Engineer: The target is a bacterial DUF3263 domain-containing protein, and the site mixes two kinds of chemistry. A helical stretch sets greasy side chains among charged and polar ones, while a neighboring loop offers backbone groups that can bond to water or to a partner. How does a nanobody satisfy both?

The target sequence is: MPFEYSPEVLQVLAEHGVRPTASTPPALVKDHVTTLYLYELRSLRAAMMREEFPKREYADRVARLRSRYRLMSLSSERWVKKA

The starting nanobody, 126 residues long, is: EVQLVESGGGVVQPGGSLRLSCAASGFTLDDYSMYWYRQAAGIERELIASINVLGGTYYVDSVKGRFTISRDNSENTMYLQMNSLRAEDTGLYYCAKISVFFTDFDFNNTRNVDVWGQGTLVTVSS

Modelled complex:
Amino acid sequence: MPFEYSPEVLQVLAEHGVRPTASTPPALVKDHVTTLYLYELRSLRAAMMREEFPKREYADRVARLRSRYRLMSLSSERWVKKA
Amino acid sequence: EVQLVESGGGVVQPGGSLRLSCAASGFTLDDYSMYWYRQAAGIERELIASINVLGGTYYVDSVKGRFTISRDNSENTMYLQMNSLRAEDTGLYYCAKISVFFTDFDFNNTRNVDVWGQGTLVTVSS
Repeated sequence: MPFEYSPEVLQVLAEHGVRPTASTPPALVKDHVTTLYLYELRSLRAAMMREEFPKREYADRVARLRSRYRLMSLSSERWVKKA
Repeated sequence: EVQLVESGGGVVQPGGSLRLSCAASGFTLDDYSMYWYRQAAGIERELIASINVLGGTYYVDSVKGRFTISRDNSENTMYLQMNSLRAEDTGLYYCAKISVFFTDFDFNNTRNVDVWGQGTLVTVSS
């Protein structure tokens, strides 16, 4: 069954480099976005440990990272138009 | 180095059950969504099930209600419990870790897969 992703969701997904097809179940896309967020979070922590930025900035950088992943707070059923 | 090793395949009669294992090394399994694929002879590998970082599961319609994916983080191992097996379930079964860097989200496009196991053969014979 084809999925019709909302244009607003597609725009946010594209900012993450994520481009689902009409056959891509939204639950699987959300699973990937969650994994991508966690991967970026681990990378940010590693960069702090390598002293690429002051440790005092870490909490703010985590908050900014999380704000770019606000789609995770929306259930995946709401990423597509209802049939 | 990153490795996935499947085991637990075998020969079973229709209606029977098997439990597959996927042991991961070189990474923490529950940091990623993990996937089971299968490949029948002469056919491309196809996604059949996944488990996400929060433990949520996804199944394709052909296996839903018959297969159950799970994992044991203390053993760094994922499982696929297969019940009510049918002849069409015959094939090689692979676990997979998909790359966080690829953007093509057709999950049947196996170029997205970061690491494959060697596969474990399931034969359902009448």

Analyst: We can compare each candidate with the working design, meaning the best one so far. All structures and binding changes here come from computation, and none from measurement. Numbering runs sequentially along each chain, without an antibody scheme.

Engineer: What happens with Thr103Ser and Asp106Leu, both in the binder's third binding loop, CDR3?

Analyst: The pair is predicted to destabilize the complex severely. At the start, Thr103 rests against target Gly17 and shares a backbone hydrogen bond with target Arg19, while Asp106 lies against target Thr21. The candidate cannot be placed reliably, so its contacts are unknown.

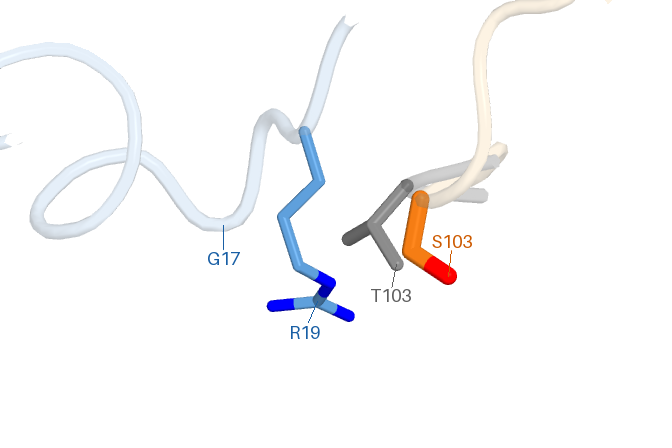
Thr103Ser near target Gly17 and Arg19, with the old side chain gray, the new one orange and target residues blue. In every panel, a dashed line is a polar contact in that particular model; some don't hold up in repeat predictions, and the text doesn't count them.

Engineer: And Asp106His alone?

Analyst: It is expected to destabilize the complex. No trustworthy binding arrangement emerges, but the result suggests that a small acidic side chain suits the space beside target Thr21 better than a ring does.

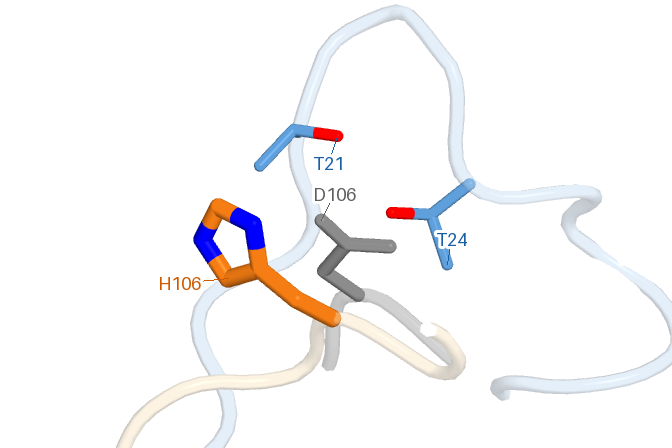
Asp106His with target Thr21 and Thr24.

Engineer: How about Ser33Thr in CDR1 with Ser50Gly in CDR2?

Analyst: Predicted stability falls, so the start remains the working design. Ser33 hydrogen-bonds to target Thr35, and Ser50 grazes target Leu28 and Asp31. How the altered binder sits is uncertain, and neither replacement can be singled out.

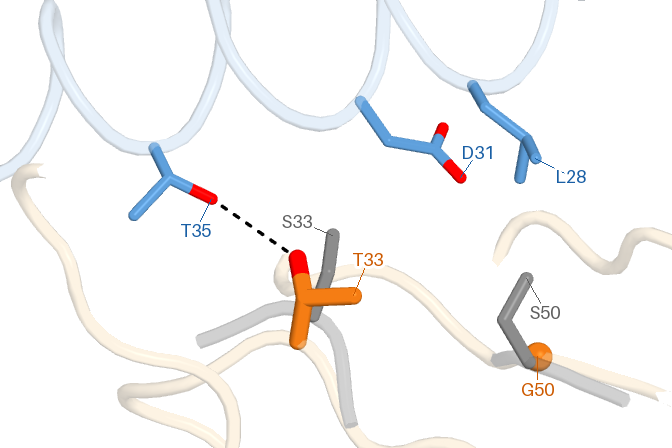
Ser33Thr and Ser50Gly with target Leu28, Asp31 and Thr35.

Engineer: What do Val100Leu and Asp104Glu do in CDR3?

Analyst: They are predicted to stabilize the complex, and both enter the working design. Val100 meets only Tyr39 on the target helix, whereas Leu100 also reaches Thr35 and Leu36 and makes a backbone hydrogen bond to target His32. Glu104 brushes target Arg19, where Asp104 has no lasting contact. Leucine's longer hydrophobic reach is a plausible explanation, though the replacements are not separated.

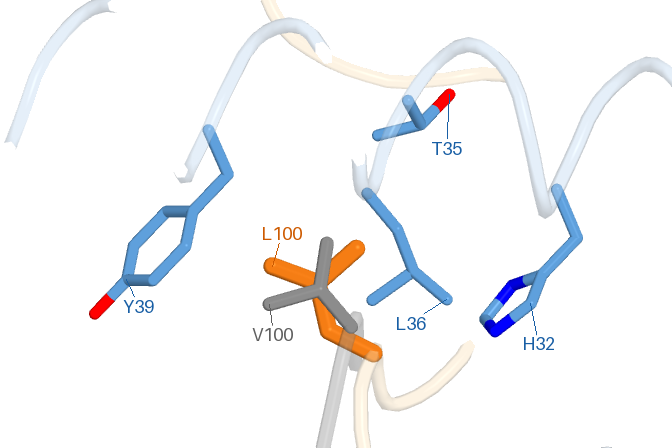
Val100Leu with target His32, Thr35, Leu36 and Tyr39.

Engineer: Suppose the binder takes Ser33Lys and, in CDR3, Phe105Gln.

Analyst: A large destabilization is predicted. In the working design, Ser33 only skims target Asp31 and Thr35. Phe105 lies against target Val18 and His32, and its backbone bonds to target Arg19, Thr21 and Thr24. The candidate adds a long charged chain and swaps a ring for an amide, but without a dependable structure the cause stays open.

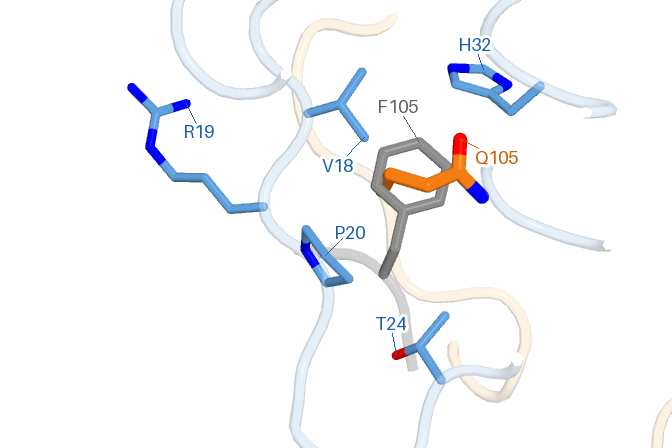
Phe105Gln with target Val18, Arg19, Pro20, Thr24 and His32.

Engineer: What about Thr103Gly?

Analyst: Predicted stability is essentially unchanged, and threonine stays. Glycine gives up the contact with target Gly17 but preserves the bond to target Arg19. That bond joins two backbones, which probably explains why the side chain is dispensable.

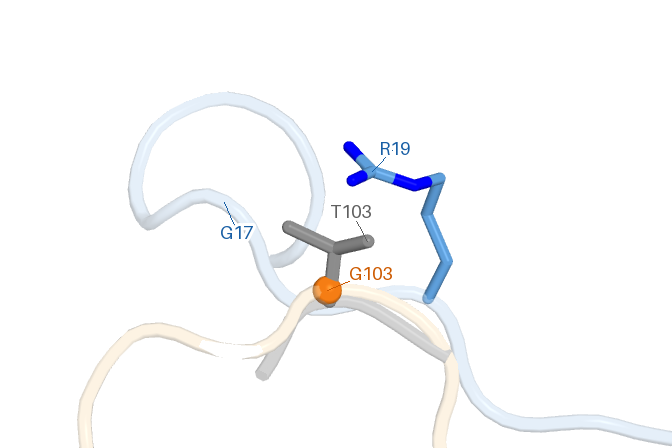
Thr103Gly with target Gly17 and Arg19.

Engineer: And the binder's Asp31Pro, in CDR1, with Thr103Asp?

Analyst: This candidate is predicted to destabilize the complex greatly. Pro31 contacts target Leu38 and Arg42 and has a backbone bond to target Thr35, but it cannot reproduce aspartate's salt bridge to Arg42. Asp103 loses the backbone bond to target Arg19. Binder Val53 also leaves target Thr35 and Leu38, although binder Phe102 gains target His32. The losses apparently outweigh the gains.

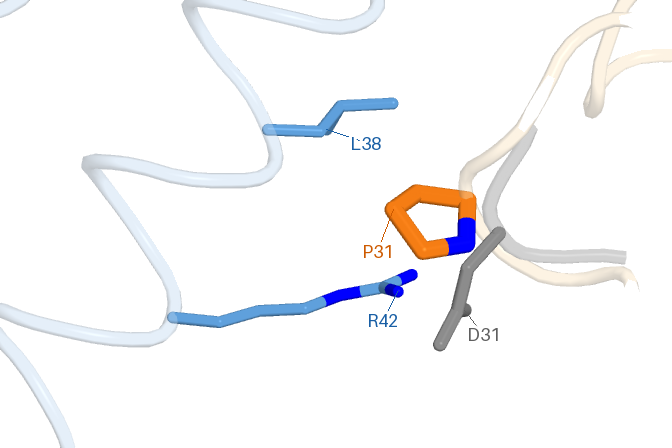
Binder Asp31Pro with target Leu38 and Arg42.

Engineer: How does Tyr58Met fare in CDR2?

Analyst: The modelled complex is destabilized. Tyrosine covers both Pro25 and Leu28 of the target, while methionine retains only Leu28. A broad, rigid ring seems to span these nonpolar neighbors better than a flexible chain.

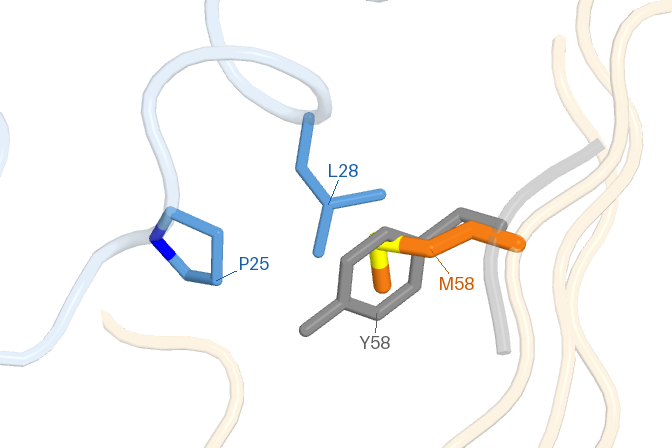
Tyr58Met with target Pro25 and Leu28.

Engineer: What follows from Tyr32Ile in CDR1 plus Phe101Met in CDR3?

Analyst: Together they are expected to destabilize the complex. Ile32 makes fuller contact with target Thr35 than tyrosine does, but Met101 loses phenylalanine's hold on target Tyr39, and binder Leu100 loses its bond to target His32. Removing the contact between two aromatic residues may be part of the cost.

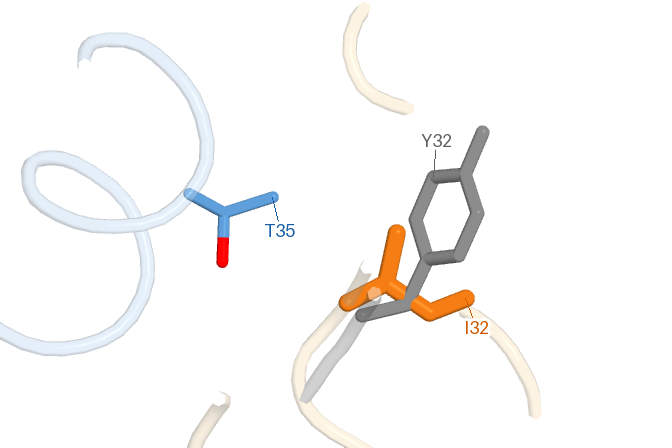
Binder Tyr32Ile with target Thr35.

Engineer: And Leu100Ile with Glu104Pro?

Analyst: The prediction is a less stable complex. Ile100 touches target His32, Leu36 and Tyr39, but lacks the Thr35 contact and the backbone bond to His32. Binder Val53 loses Thr35 too. Pro104, like glutamate, just brushes target Arg19. Isoleucine's branching near the backbone or proline's rigidity could be responsible.

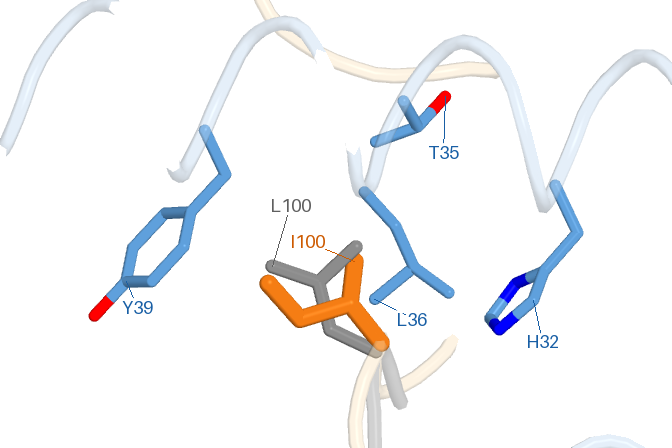
Leu100Ile with target His32, Thr35, Leu36 and Tyr39.

Engineer: What about Phe101Tyr with Thr103Phe?

Analyst: Computed stability stays about level, and neither is carried forward. Tyr101 only grazes target Leu36 and Tyr39, where phenylalanine sits against Tyr39. Phe103 drops target Gly17 but keeps the backbone bond to Arg19, again suggesting that this bond matters more than side-chain size.

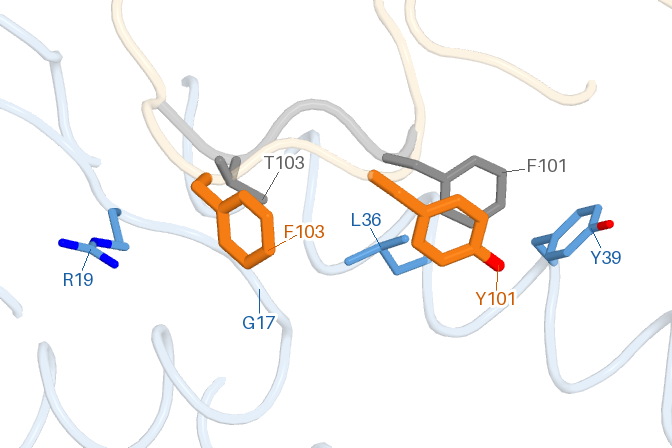
Thr103Phe and Phe101Tyr with target Gly17, Arg19, Leu36 and Tyr39.

Engineer: How does Val53Gln in CDR2 combine with Phe105Tyr?

Analyst: They are predicted to destabilize the complex sharply. Val53 lies against target Thr34, Thr35 and Leu38; glutamine keeps Leu38 and hydrogen-bonds to Thr35. Tyr105 leaves target Val18 for Thr24, Leu28 and Val29, retaining His32 and bonding to the Leu28 backbone. However, its backbone bonds to target Arg19 and Thr21 disappear, as does binder Thr103's bond to Arg19. Losing that pairing with the target loop may cost more than the new contacts repay.

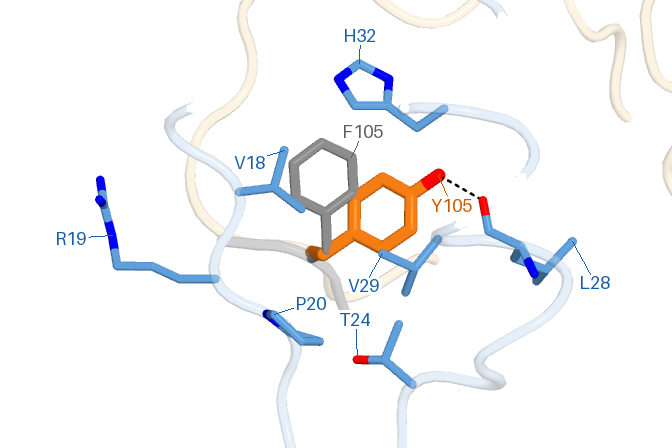
Phe105Tyr with target Val18, Arg19, Pro20, Thr24, Leu28, Val29 and His32.

Engineer: And Ser33Asn with Thr103Asp?

Analyst: Destabilization is predicted. Asn33 turns serine's faint contacts into hydrogen bonds with target Thr35 and the backbone of target Asp31, and CDR3 gains contacts with target Pro20, His32 and Leu36. Yet Asp103 again lacks the bond to target Arg19, binder Asp31 loses its salt bridge to target Arg42, and binder Val53 leaves Thr35. Added contacts need not make up for those displaced.

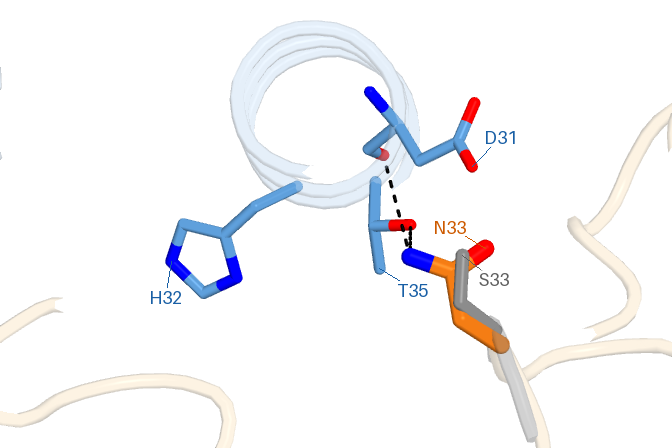
Ser33Asn with target Asp31, His32 and Thr35.

Engineer: What does Leu100Phe do alone?

Analyst: It strongly destabilizes the modelled complex. The ring still meets target Thr35, Leu36 and Tyr39, but the backbone bond to target His32 goes, and binder Phe101 loses Tyr39. The extra bulk probably unseats this part of CDR3.

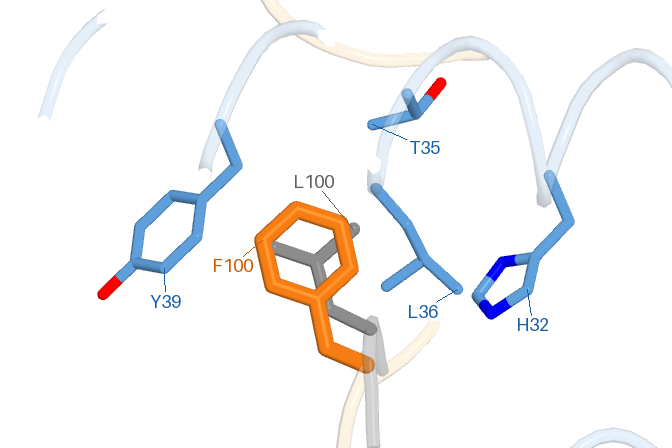
Leu100Phe with target His32, Thr35, Leu36 and Tyr39.

Engineer: How about Ser33Thr with Phe105Gly?

Analyst: Little change in stability is predicted, so the working design stands. Thr33 makes a hydrogen bond to target Thr35. Gly105 loses the ring's contacts with target Val18 and His32 and the bond to Thr21, but retains backbone bonds to Arg19 and Thr24. Either the backbone does much of the work here, or threonine offsets the missing ring.

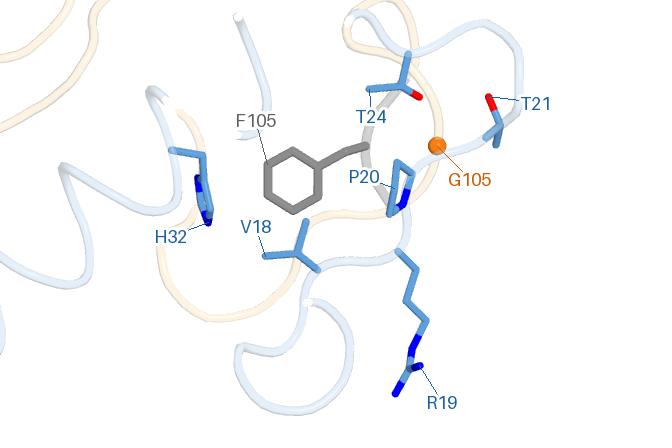
Phe105Gly with target Val18, Arg19, Pro20, Thr21, Thr24 and His32.

Engineer: And Phe107Pro, further along CDR3?

Analyst: This replacement is predicted to stabilize the complex and joins the working design. Proline keeps target Leu28 and gives up Thr24. Binder Asp106 now contacts Thr24 and hydrogen-bonds to target Thr21, while binder Phe105 trades target Val18 for Leu28. Proline may set the loop in a shape that helps its neighbors. Binder Leu100 loses its bond to target His32, so that bond alone does not decide the outcome.

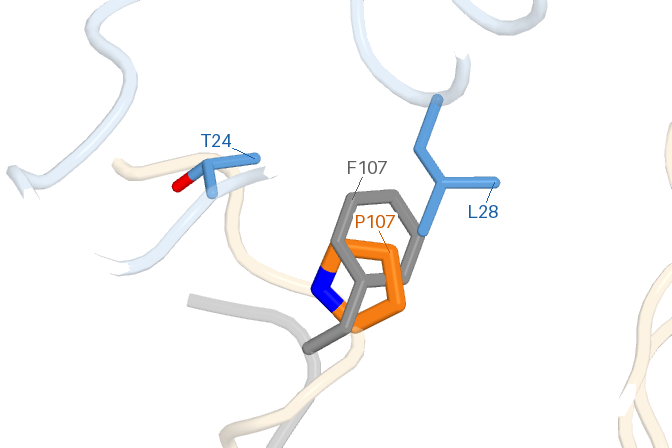
Phe107Pro with target Thr24 and Leu28.

Engineer: What happens with Leu100Pro?

Analyst: Predicted stability drops steeply, and leucine stays. Its contacts with target Thr35, Leu36 and Tyr39 vanish, leaving proline a glancing touch on His32. A side chain tied back to its own backbone presumably cannot reach across this helical patch.

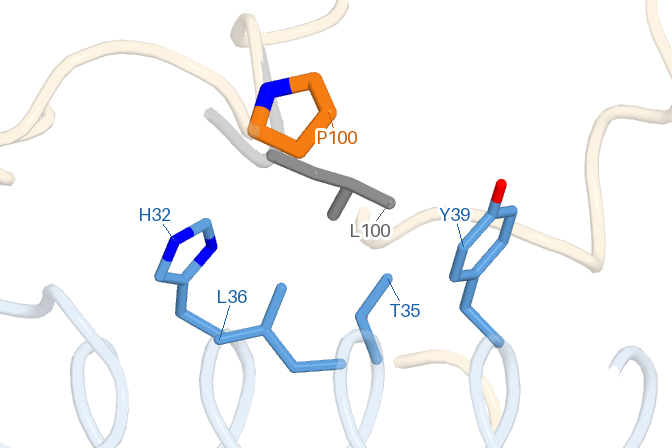
Leu100Pro with target His32, Thr35, Leu36 and Tyr39.

Engineer: And Asp30Ser in CDR1 with Phe102Val in CDR3?

Analyst: The pair is expected to stabilize the complex, and both are kept. Neither residue at position 30 steadily contacts the target, nor does Phe102, and Val102 merely skims target Gly17 and His32. Binder Leu100 regains its backbone bond to His32. An indirect effect on loop shape is possible, but the direct contacts do not explain the gain.

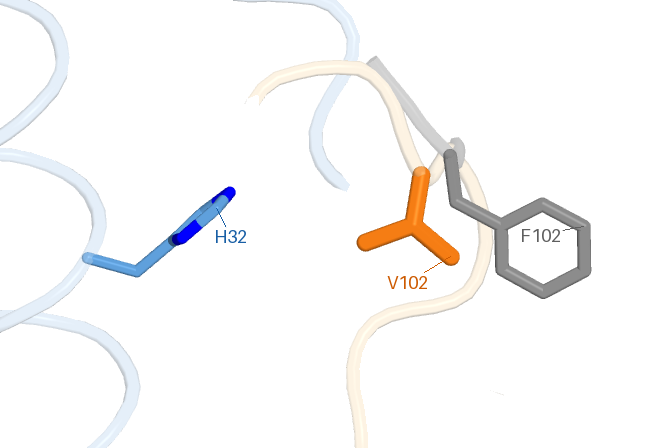
Phe102Val with target His32.

Engineer: Which design comes out best overall?

Analyst: The one carrying Asp30Ser, Val100Leu, Phe102Val, Asp104Glu and Phe107Pro. It is predicted to form a far more stable complex than the start, and its interface is modelled with confidence.

Its sequence is: EVQLVESGGGVVQPGGSLRLSCAASGFTLSDYSMYWYRQAAGIERELIASINVLGGTYYVDSVKGRFTISRDNSENTMYLQMNSLRAEDTGLYYCAKISLFVTEFDPNNTRNVDVWGQGTLVTVSS

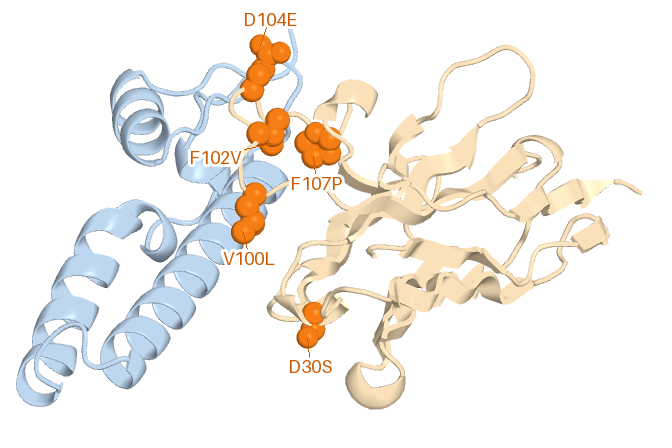
The whole final complex, with the target pale blue, the binder pale orange and side chains that differ from the start as orange spheres.

Engineer: So what does this target want from a binder?

Analyst: Along the target's helical face, the predictions favor nonpolar side chains of matching shape. Binder Leu100 spans target Thr35, Leu36 and Tyr39, with an aromatic residue at 101 beside it. Binder Val53 covers target Thr35 and Leu38, and binder Tyr58 bridges target Pro25 and Leu28. Polar links accompany them, from binder Asp31 to target Arg42 and from binder Asn52, which no candidate varies, to target Asp31.

At the target loop, they favor backbone hydrogen bonds from binder positions 103 and 105 to Arg19, with some freedom in the side chains as long as that pairing survives. Aspartate at 106 supplies bonds to target Thr21 and Ser23, and proline at 107 appears to position it.

They disfavor phenylalanine or proline at binder position 100, methionine at 58 and histidine at 106. Less certainly, since the evidence comes from paired replacements, they argue against aspartate at 103 and against gaining contacts at the expense of the Arg19 backbone pairing or the Arg42 salt bridge.